The starting design, a 74-residue minibinder, lay with helices 2 and 3 against the type I-E CRISPR-associated protein Cas5/CasD. Helix 2 covered a largely nonpolar patch and formed salt bridges beside it, while helix 3 followed a proline-rich target loop. All structures and outcomes here are unverified model predictions rather than measurements.

Target sequence: MPRFLLLRLEAPLLAFGGEVVDARGVVTDFPGASLLTGLLANALGYRRGEGDRLQALQNRLVFAARLDRAGPRITDFQTAELDKDDRGWTTRGRPEGRAGGAGSYVGPHLRRRDYDCDVSCAVALRLTAAEAGPTLDDLAAALLHPARPLFLGRKPCLPSRPLLEADPARRIVEAGDLLEALVALPPADGGPTLRVMLPASEPDAPGDHVRPVTDERNWRSGVHGGHRLVRVRALARSGGPA

Starting binder sequence: MTREEKIVKFSKELDLLEIQVKRLLRNTDPNSEDGATYRMLIKLIAMLRKLIQKDVDKVEQTVNNRIWLLKDMA

Modelled complex:
């Protein structure tokens, strides 16, 4: 039976769009391959200059996610003119009204960074080539004693609980597939519907929505990577309706 | 530690962290990645103050992670 590492991604601020690399820092509803790769790489102590190691790790990931709770989405705007120029420079920001002037002009210096609040997301993941290093056991050990600080998307997005289950026997499970592995994690408090993201290669069910996602990174070049297809499914909250 | 002792301890740690982060932000280019991080850490601290009476264990865990992160950034 395949083995799966179980994670709970929970934080007051969370950014499932990964690292901001341009003027748009939008977020998605589910963790992406690049976010999980970066999280695991930080735990393992990989450096950003080790693109081959990061790429190999990303290429091995097969995962599903279940969104158990999501609060409001907020947007952080970043401009030179923001509220105050008390740094000892001129009091004027940029020309053309970017310094909070007239209208809703948005120029090339405005950056938007979305964050989701009060998120709890379950993840089940496995690695292809399961005998190669790092193994799932290596990942679990690294997550318990991470080489670098762990964050969920962007640096201020700090976990509000351990990523792994407290019981060691529940950290890595044997299951027939990703959805079965996810069921081993009880849903966090939240609304009546659980949304699940699966690889599109998983068996379909009525009501599934298949769509492309751009959540992979080329770690060697530092540019955006390819696309993959995912399957989004809605489930009723488990635990037996009263 | 009792719940009440944790609330007192971590309320003080949030105050100290806010002072530290505001100082870092003041001495940082506001358009840099670090500037964005410090600004959002200030917002996180405010959110944790609102949460501390309801769930001090979540505040403790988050604060412990941020202390380590700030060491790495300094």

## Trial 1: Lys58Arg/Leu69Tyr

Binder Lys58 paired with target Glu10, near the like-charged Arg69, and binder Leu69 packed on target Pro149 and Lys155. Once both were mutated, the predicted interaction was severely undermined. Arg58 added bonds to target Asp118 and Ser160, and Tyr69 kept leucine's partners, so the contacts did not explain the loss.

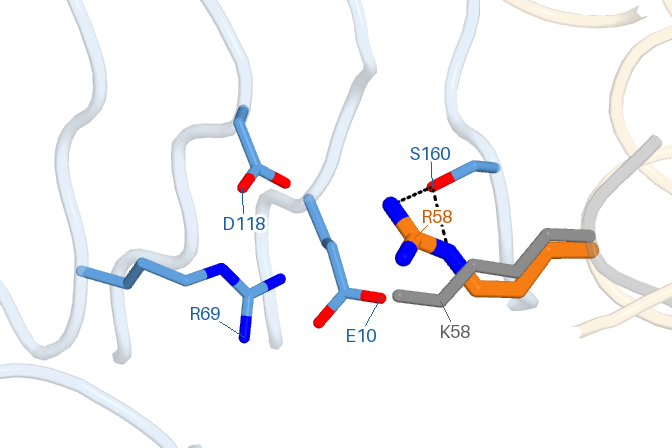
Lys58Arg (old side chain gray, new orange) with target Glu10, Arg69, Asp118 and Ser160 (blue). These views use one predicted model apiece and draw its polar contacts as dashes; the text counts only contacts that most of the models share.

## Trial 2: Leu44Ile/Gln61His

Binder Leu44 touched target Pro12, Leu13 and Leu158, while Gln61 lay on target Ser160, Arg161 and Pro162. The variant's predicted affinity was lower than the incumbent's. His61 gained a hydrogen bond to the target backbone, but Ile44 traded Pro12 and Leu158 for Pro156, perhaps because its branching fitted the patch less well.

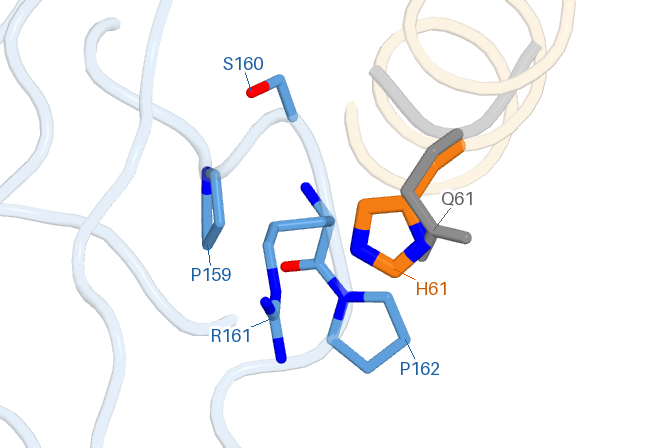
Gln61His with target Pro159, Ser160, Arg161 and Pro162.

## Trial 3: Ile42Leu/Met47Ile

Binder Ile42 made no lasting contact, whereas Met47 packed on target Pro12, Leu13 and Cys117. Modelled binding stayed flat, and the incumbent stood. Leu42 remained uninvolved and Ile47 retained only Leu13, suggesting that methionine's other contacts were dispensable.

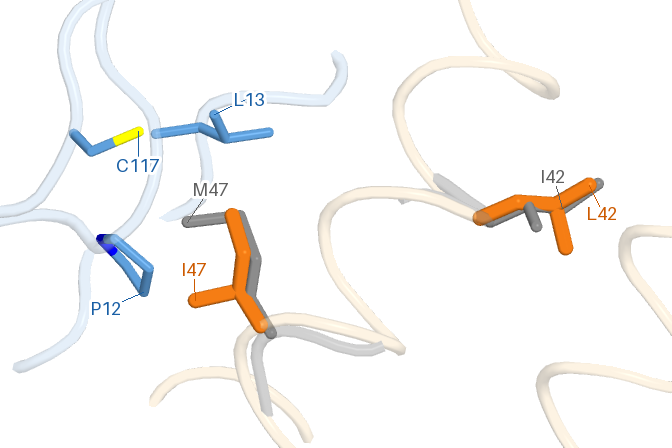
Met47Ile and Ile42Leu with target Pro12, Leu13 and Cys117.

## Trial 4: Lys43Gln/Met47Phe

Binder Lys43 rested on target Ile74, one helical turn from Met47 and its nonpolar patch. With these mutations, the predicted interaction weakened greatly. Gln43 lost Ile74, and Phe47 touched only Leu13. The same contacts had vanished harmlessly in trial 3, so the ring's bulk or the missing charge may have mattered instead.

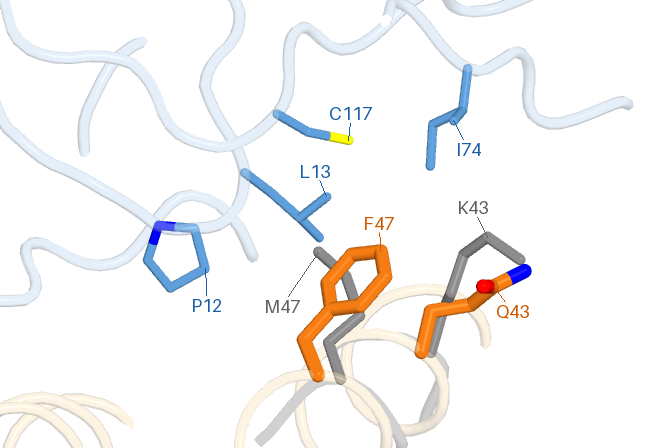
Met47Phe and Lys43Gln with target Pro12, Leu13, Ile74 and Cys117.

## Trial 5: Thr62Leu/Leu69Tyr

Binder Thr62 touched target Leu158, and Leu69 touched target Pro149 and Lys155. Expected affinity fell far below the incumbent's, and the variant could not be placed reliably. Tyr69 had now featured in two large losses, hinting at limited room there, although it was never tested alone.

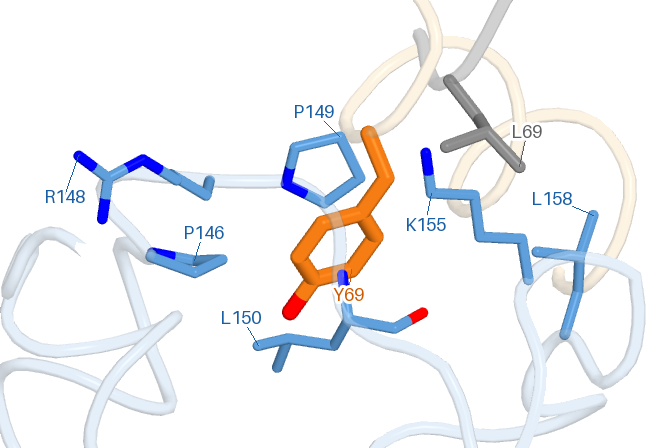
Leu69Tyr laid onto the incumbent's pose, with target Pro149, Lys155, Leu158 and neighbors.

## Trial 6: Met40Arg/Thr62Ser

Binder Met40 nestled among target Leu13, Asp76, Tyr115 and Pro156, while Thr62 met target Leu158. Predicted binding dropped sharply, leaving no dependable binding geometry. A charge may have been unwelcome in methionine's mostly nonpolar site, or threonine's methyl group may have been missed.

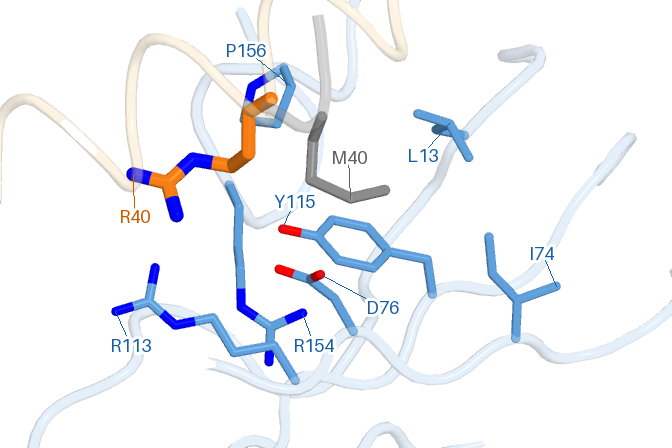
Met40Arg laid onto the incumbent's pose, with target Leu13, Asp76, Tyr115, Pro156 and neighbors.

## Trial 7: Asn31Glu/Lys58Leu

Binder Asn31, in a loop, hydrogen-bonded through its backbone to target Gln78, and Lys58 paired with target Glu10. After mutation, the modelled interaction was badly undermined and the binder's placement was uncertain. Leucine cannot form that salt bridge, a plausible cause, though Glu31 might also have disturbed the loop.

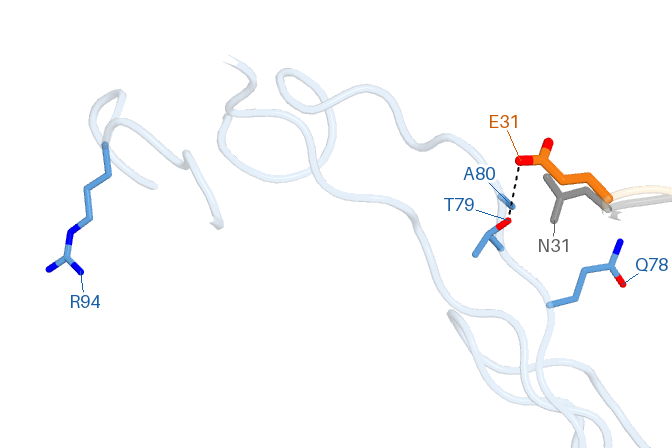
Asn31Glu with target Gln78, Thr79, Ala80 and Arg94.

## Trial 8: Met47Arg/Gln61Tyr

Binder Met47 contacted target Pro12, Leu13 and Cys117, and Gln61 spanned target Ser160 to Pro162. Predicted affinity was higher, and this variant became the incumbent. Arg47 kept methionine's packing and added a salt bridge to target Asp118, while Tyr61 extended onto target Pro159. Either could have helped: arginine carries its charge on a long nonpolar stem, and aromatic rings pack well against proline.

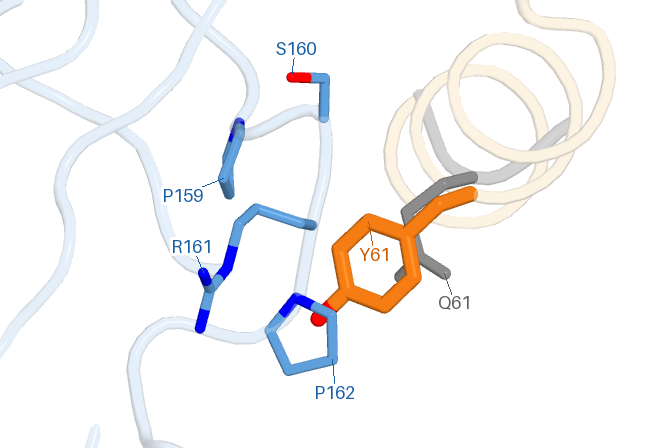
Gln61Tyr with target Pro159, Ser160, Arg161 and Pro162.

## Trial 9: Leu44Met/Met73Lys

Binder Leu44 sat on target Pro12, Leu13 and Leu158, while Met73 only grazed target Lys155. Computed binding was level with the incumbent, which was retained. Met44 held Pro12 and Leu13, and Lys73 found no stable partner. Flexible methionine apparently served as an adequate substitute for leucine.

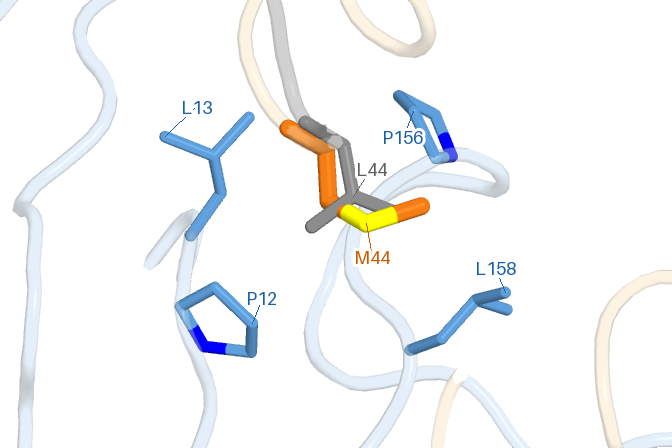
Leu44Met with target Pro12, Leu13, Pro156 and Leu158.

## Trial 10: Tyr61Ser/Asp72Tyr

Binder Tyr61 covered target Pro159 to Pro162, and Asp72 touched target Pro149. Once they were replaced, the predicted interaction was much weaker. Tyr72 packed on target Arg148 and Pro149, but Ser61 reached only Ser160. Uncovering the target loop was the likelier cause.

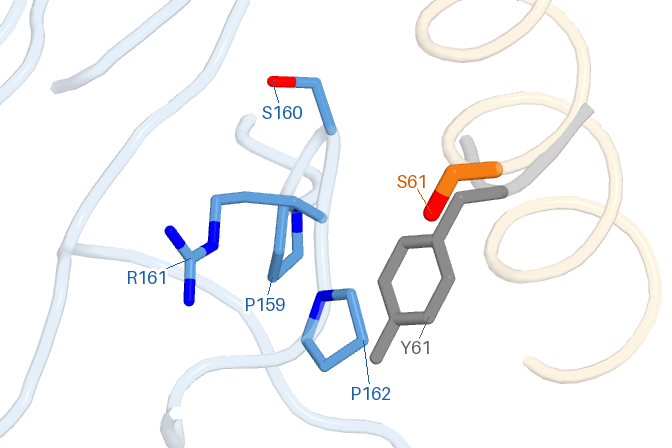
Tyr61Ser with target Pro159, Ser160, Arg161 and Pro162.

## Trial 11: Leu44Phe/Arg66Glu

Binder Leu44 and Arg66 both touched target Leu158, with Leu44 also meeting Pro12 and Leu13. The variant's expected affinity was lower than the incumbent's. Phe44 kept leucine's partners and Glu66 added target Pro159, while binder Arg47 left Leu13. These shifts offered no clear explanation, though crowding by the ring or an acid against nonpolar surface could have contributed.

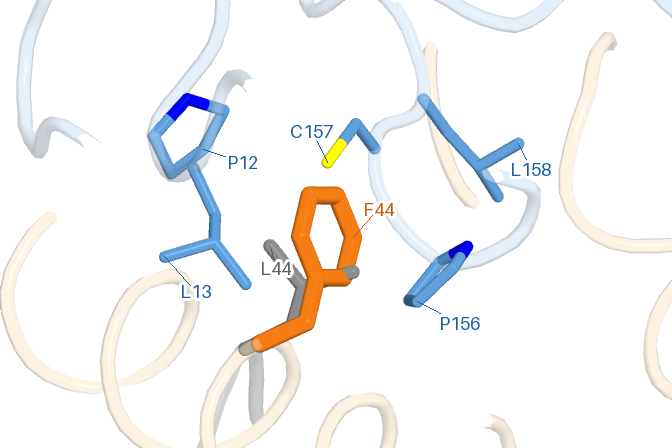
Leu44Phe with target Pro12, Leu13, Pro156, Cys157 and Leu158.

## Trial 12: Arg47Trp/Tyr61Ile

Binder Arg47 paired with target Asp118 beside the nonpolar patch, and Tyr61 lay across target Pro159 to Pro162. Modelled binding went down steeply. Trp47 lost the salt bridge and Leu13, and Ile61 lost both prolines. Together, these changes probably removed the advantages gained in trial 8.

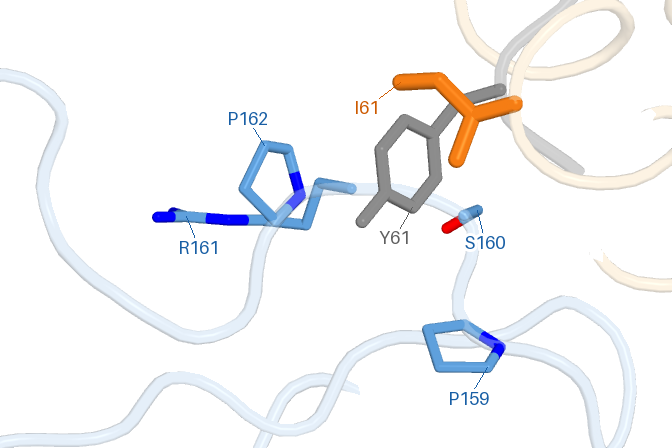
Tyr61Ile with target Pro159, Ser160, Arg161 and Pro162.

## Trial 13: Leu51Gln/Arg66Met

Binder Leu51 had no consistent target partner, and Arg66 packed on target Leu158. With both mutations made, the predicted interaction was strengthened, giving a new incumbent. Gln51 hydrogen-bonded to target Asp118, and Met66 kept Leu158, which binder Asn65 now also touched. The added polar bond, an uncharged neighbor for Leu158, or both may have been responsible.

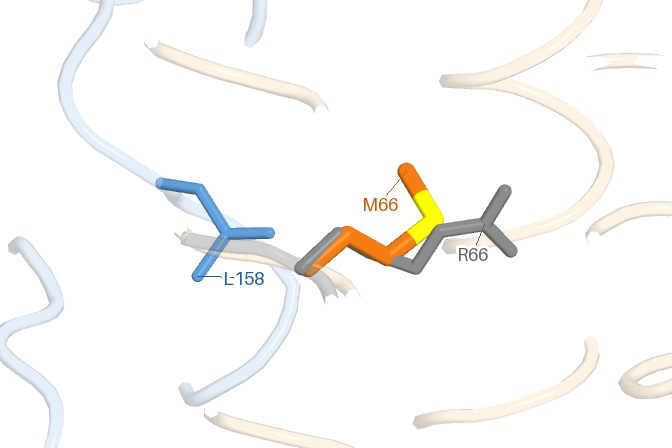
Arg66Met with target Leu158.

## Trial 14: Arg39Lys/Asp72Tyr

Binder Arg39 formed a salt bridge with target Asp76, and Asp72 now formed one with target Arg148. Predicted affinity was similar, so the incumbent remained. Lys39 kept its bridge and bonded to the backbone of target Phe77, while Tyr72 exchanged charge pairing for packing on Arg148. This tolerance of Tyr72 pointed further to Ser61 as the cause in trial 10.

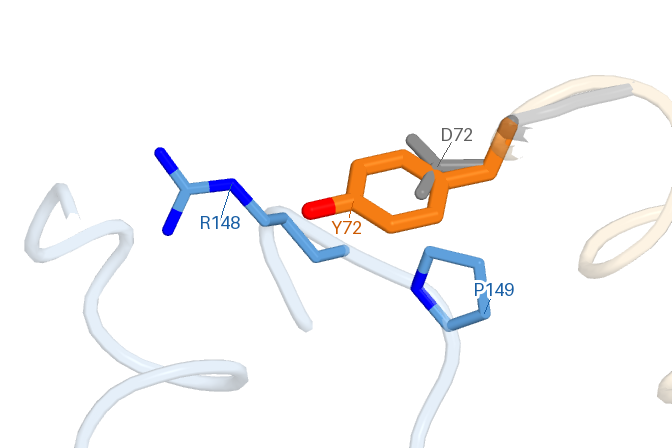
Asp72Tyr with target Arg148 and Pro149.

## Trial 15: Leu69Ile/Asp72Glu

In the incumbent, binder Leu69 touched target Lys155 and Leu158, and Asp72 engaged target Arg148 and Pro149. Computed binding was essentially unchanged, and neither mutation was kept. Ile69 added target Pro149 and Phe151, while Glu72 lost the salt bridge. The effects may have cancelled, or both may have been small.

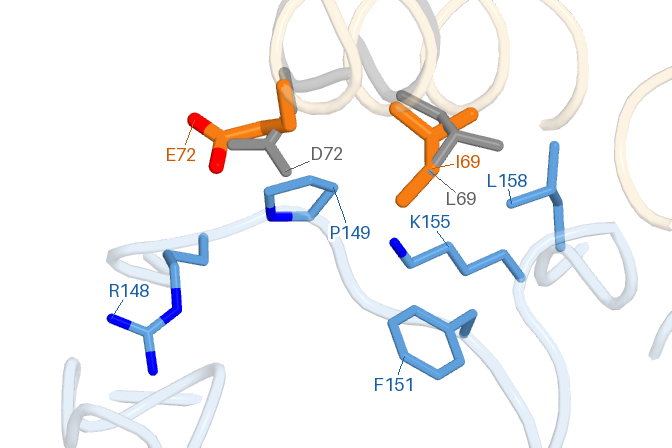
Leu69Ile and Asp72Glu with target Arg148, Pro149, Phe151, Lys155 and Leu158.

## What the predictions favored

The best design came from trial 13 and carried Met47Arg/Leu51Gln/Gln61Tyr/Arg66Met. Its interface was modelled with confidence, and it was predicted to bind far better than the starting design.

Final binder sequence: MTREEKIVKFSKELDLLEIQVKRLLRNTDPNSEDGATYRMLIKLIARLRKQIQKDVDKVEYTVNNMIWLLKDMA

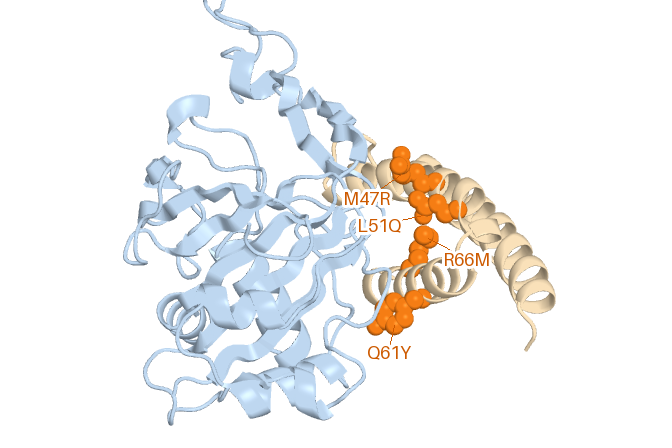
The final complex, with the target pale blue, the binder pale orange and mutated side chains as orange spheres.

Because mutations came in pairs, preferences at single positions remained inferences. The predictions favored a nonpolar center, with binder Met40 against target Tyr115 and Pro156, leucine or methionine at binder position 44 over target Pro12 and Leu13, and binder Met66 on target Leu158. Along the target's proline-rich loop, they favored the broad ring of Tyr61 and leucine or isoleucine at position 69, with binder Trp68 covering target Pro146 to Pro149.

Around this center, the favored design offered binder Arg47 and Gln51 to target Asp118, Lys58 to target Glu10, a positive residue at position 39 to target Asp76, and Glu33 to target Arg111 and Arg113. Binder positions 42, 72 and 73 appeared tolerant. Changes to avoid, each seen only alongside another, included aromatic rings at binder positions 44, 47 and 69, isoleucine at 44, arginine at 40, glutamate at 66, and replacement of Lys58, Tyr61 or Thr62.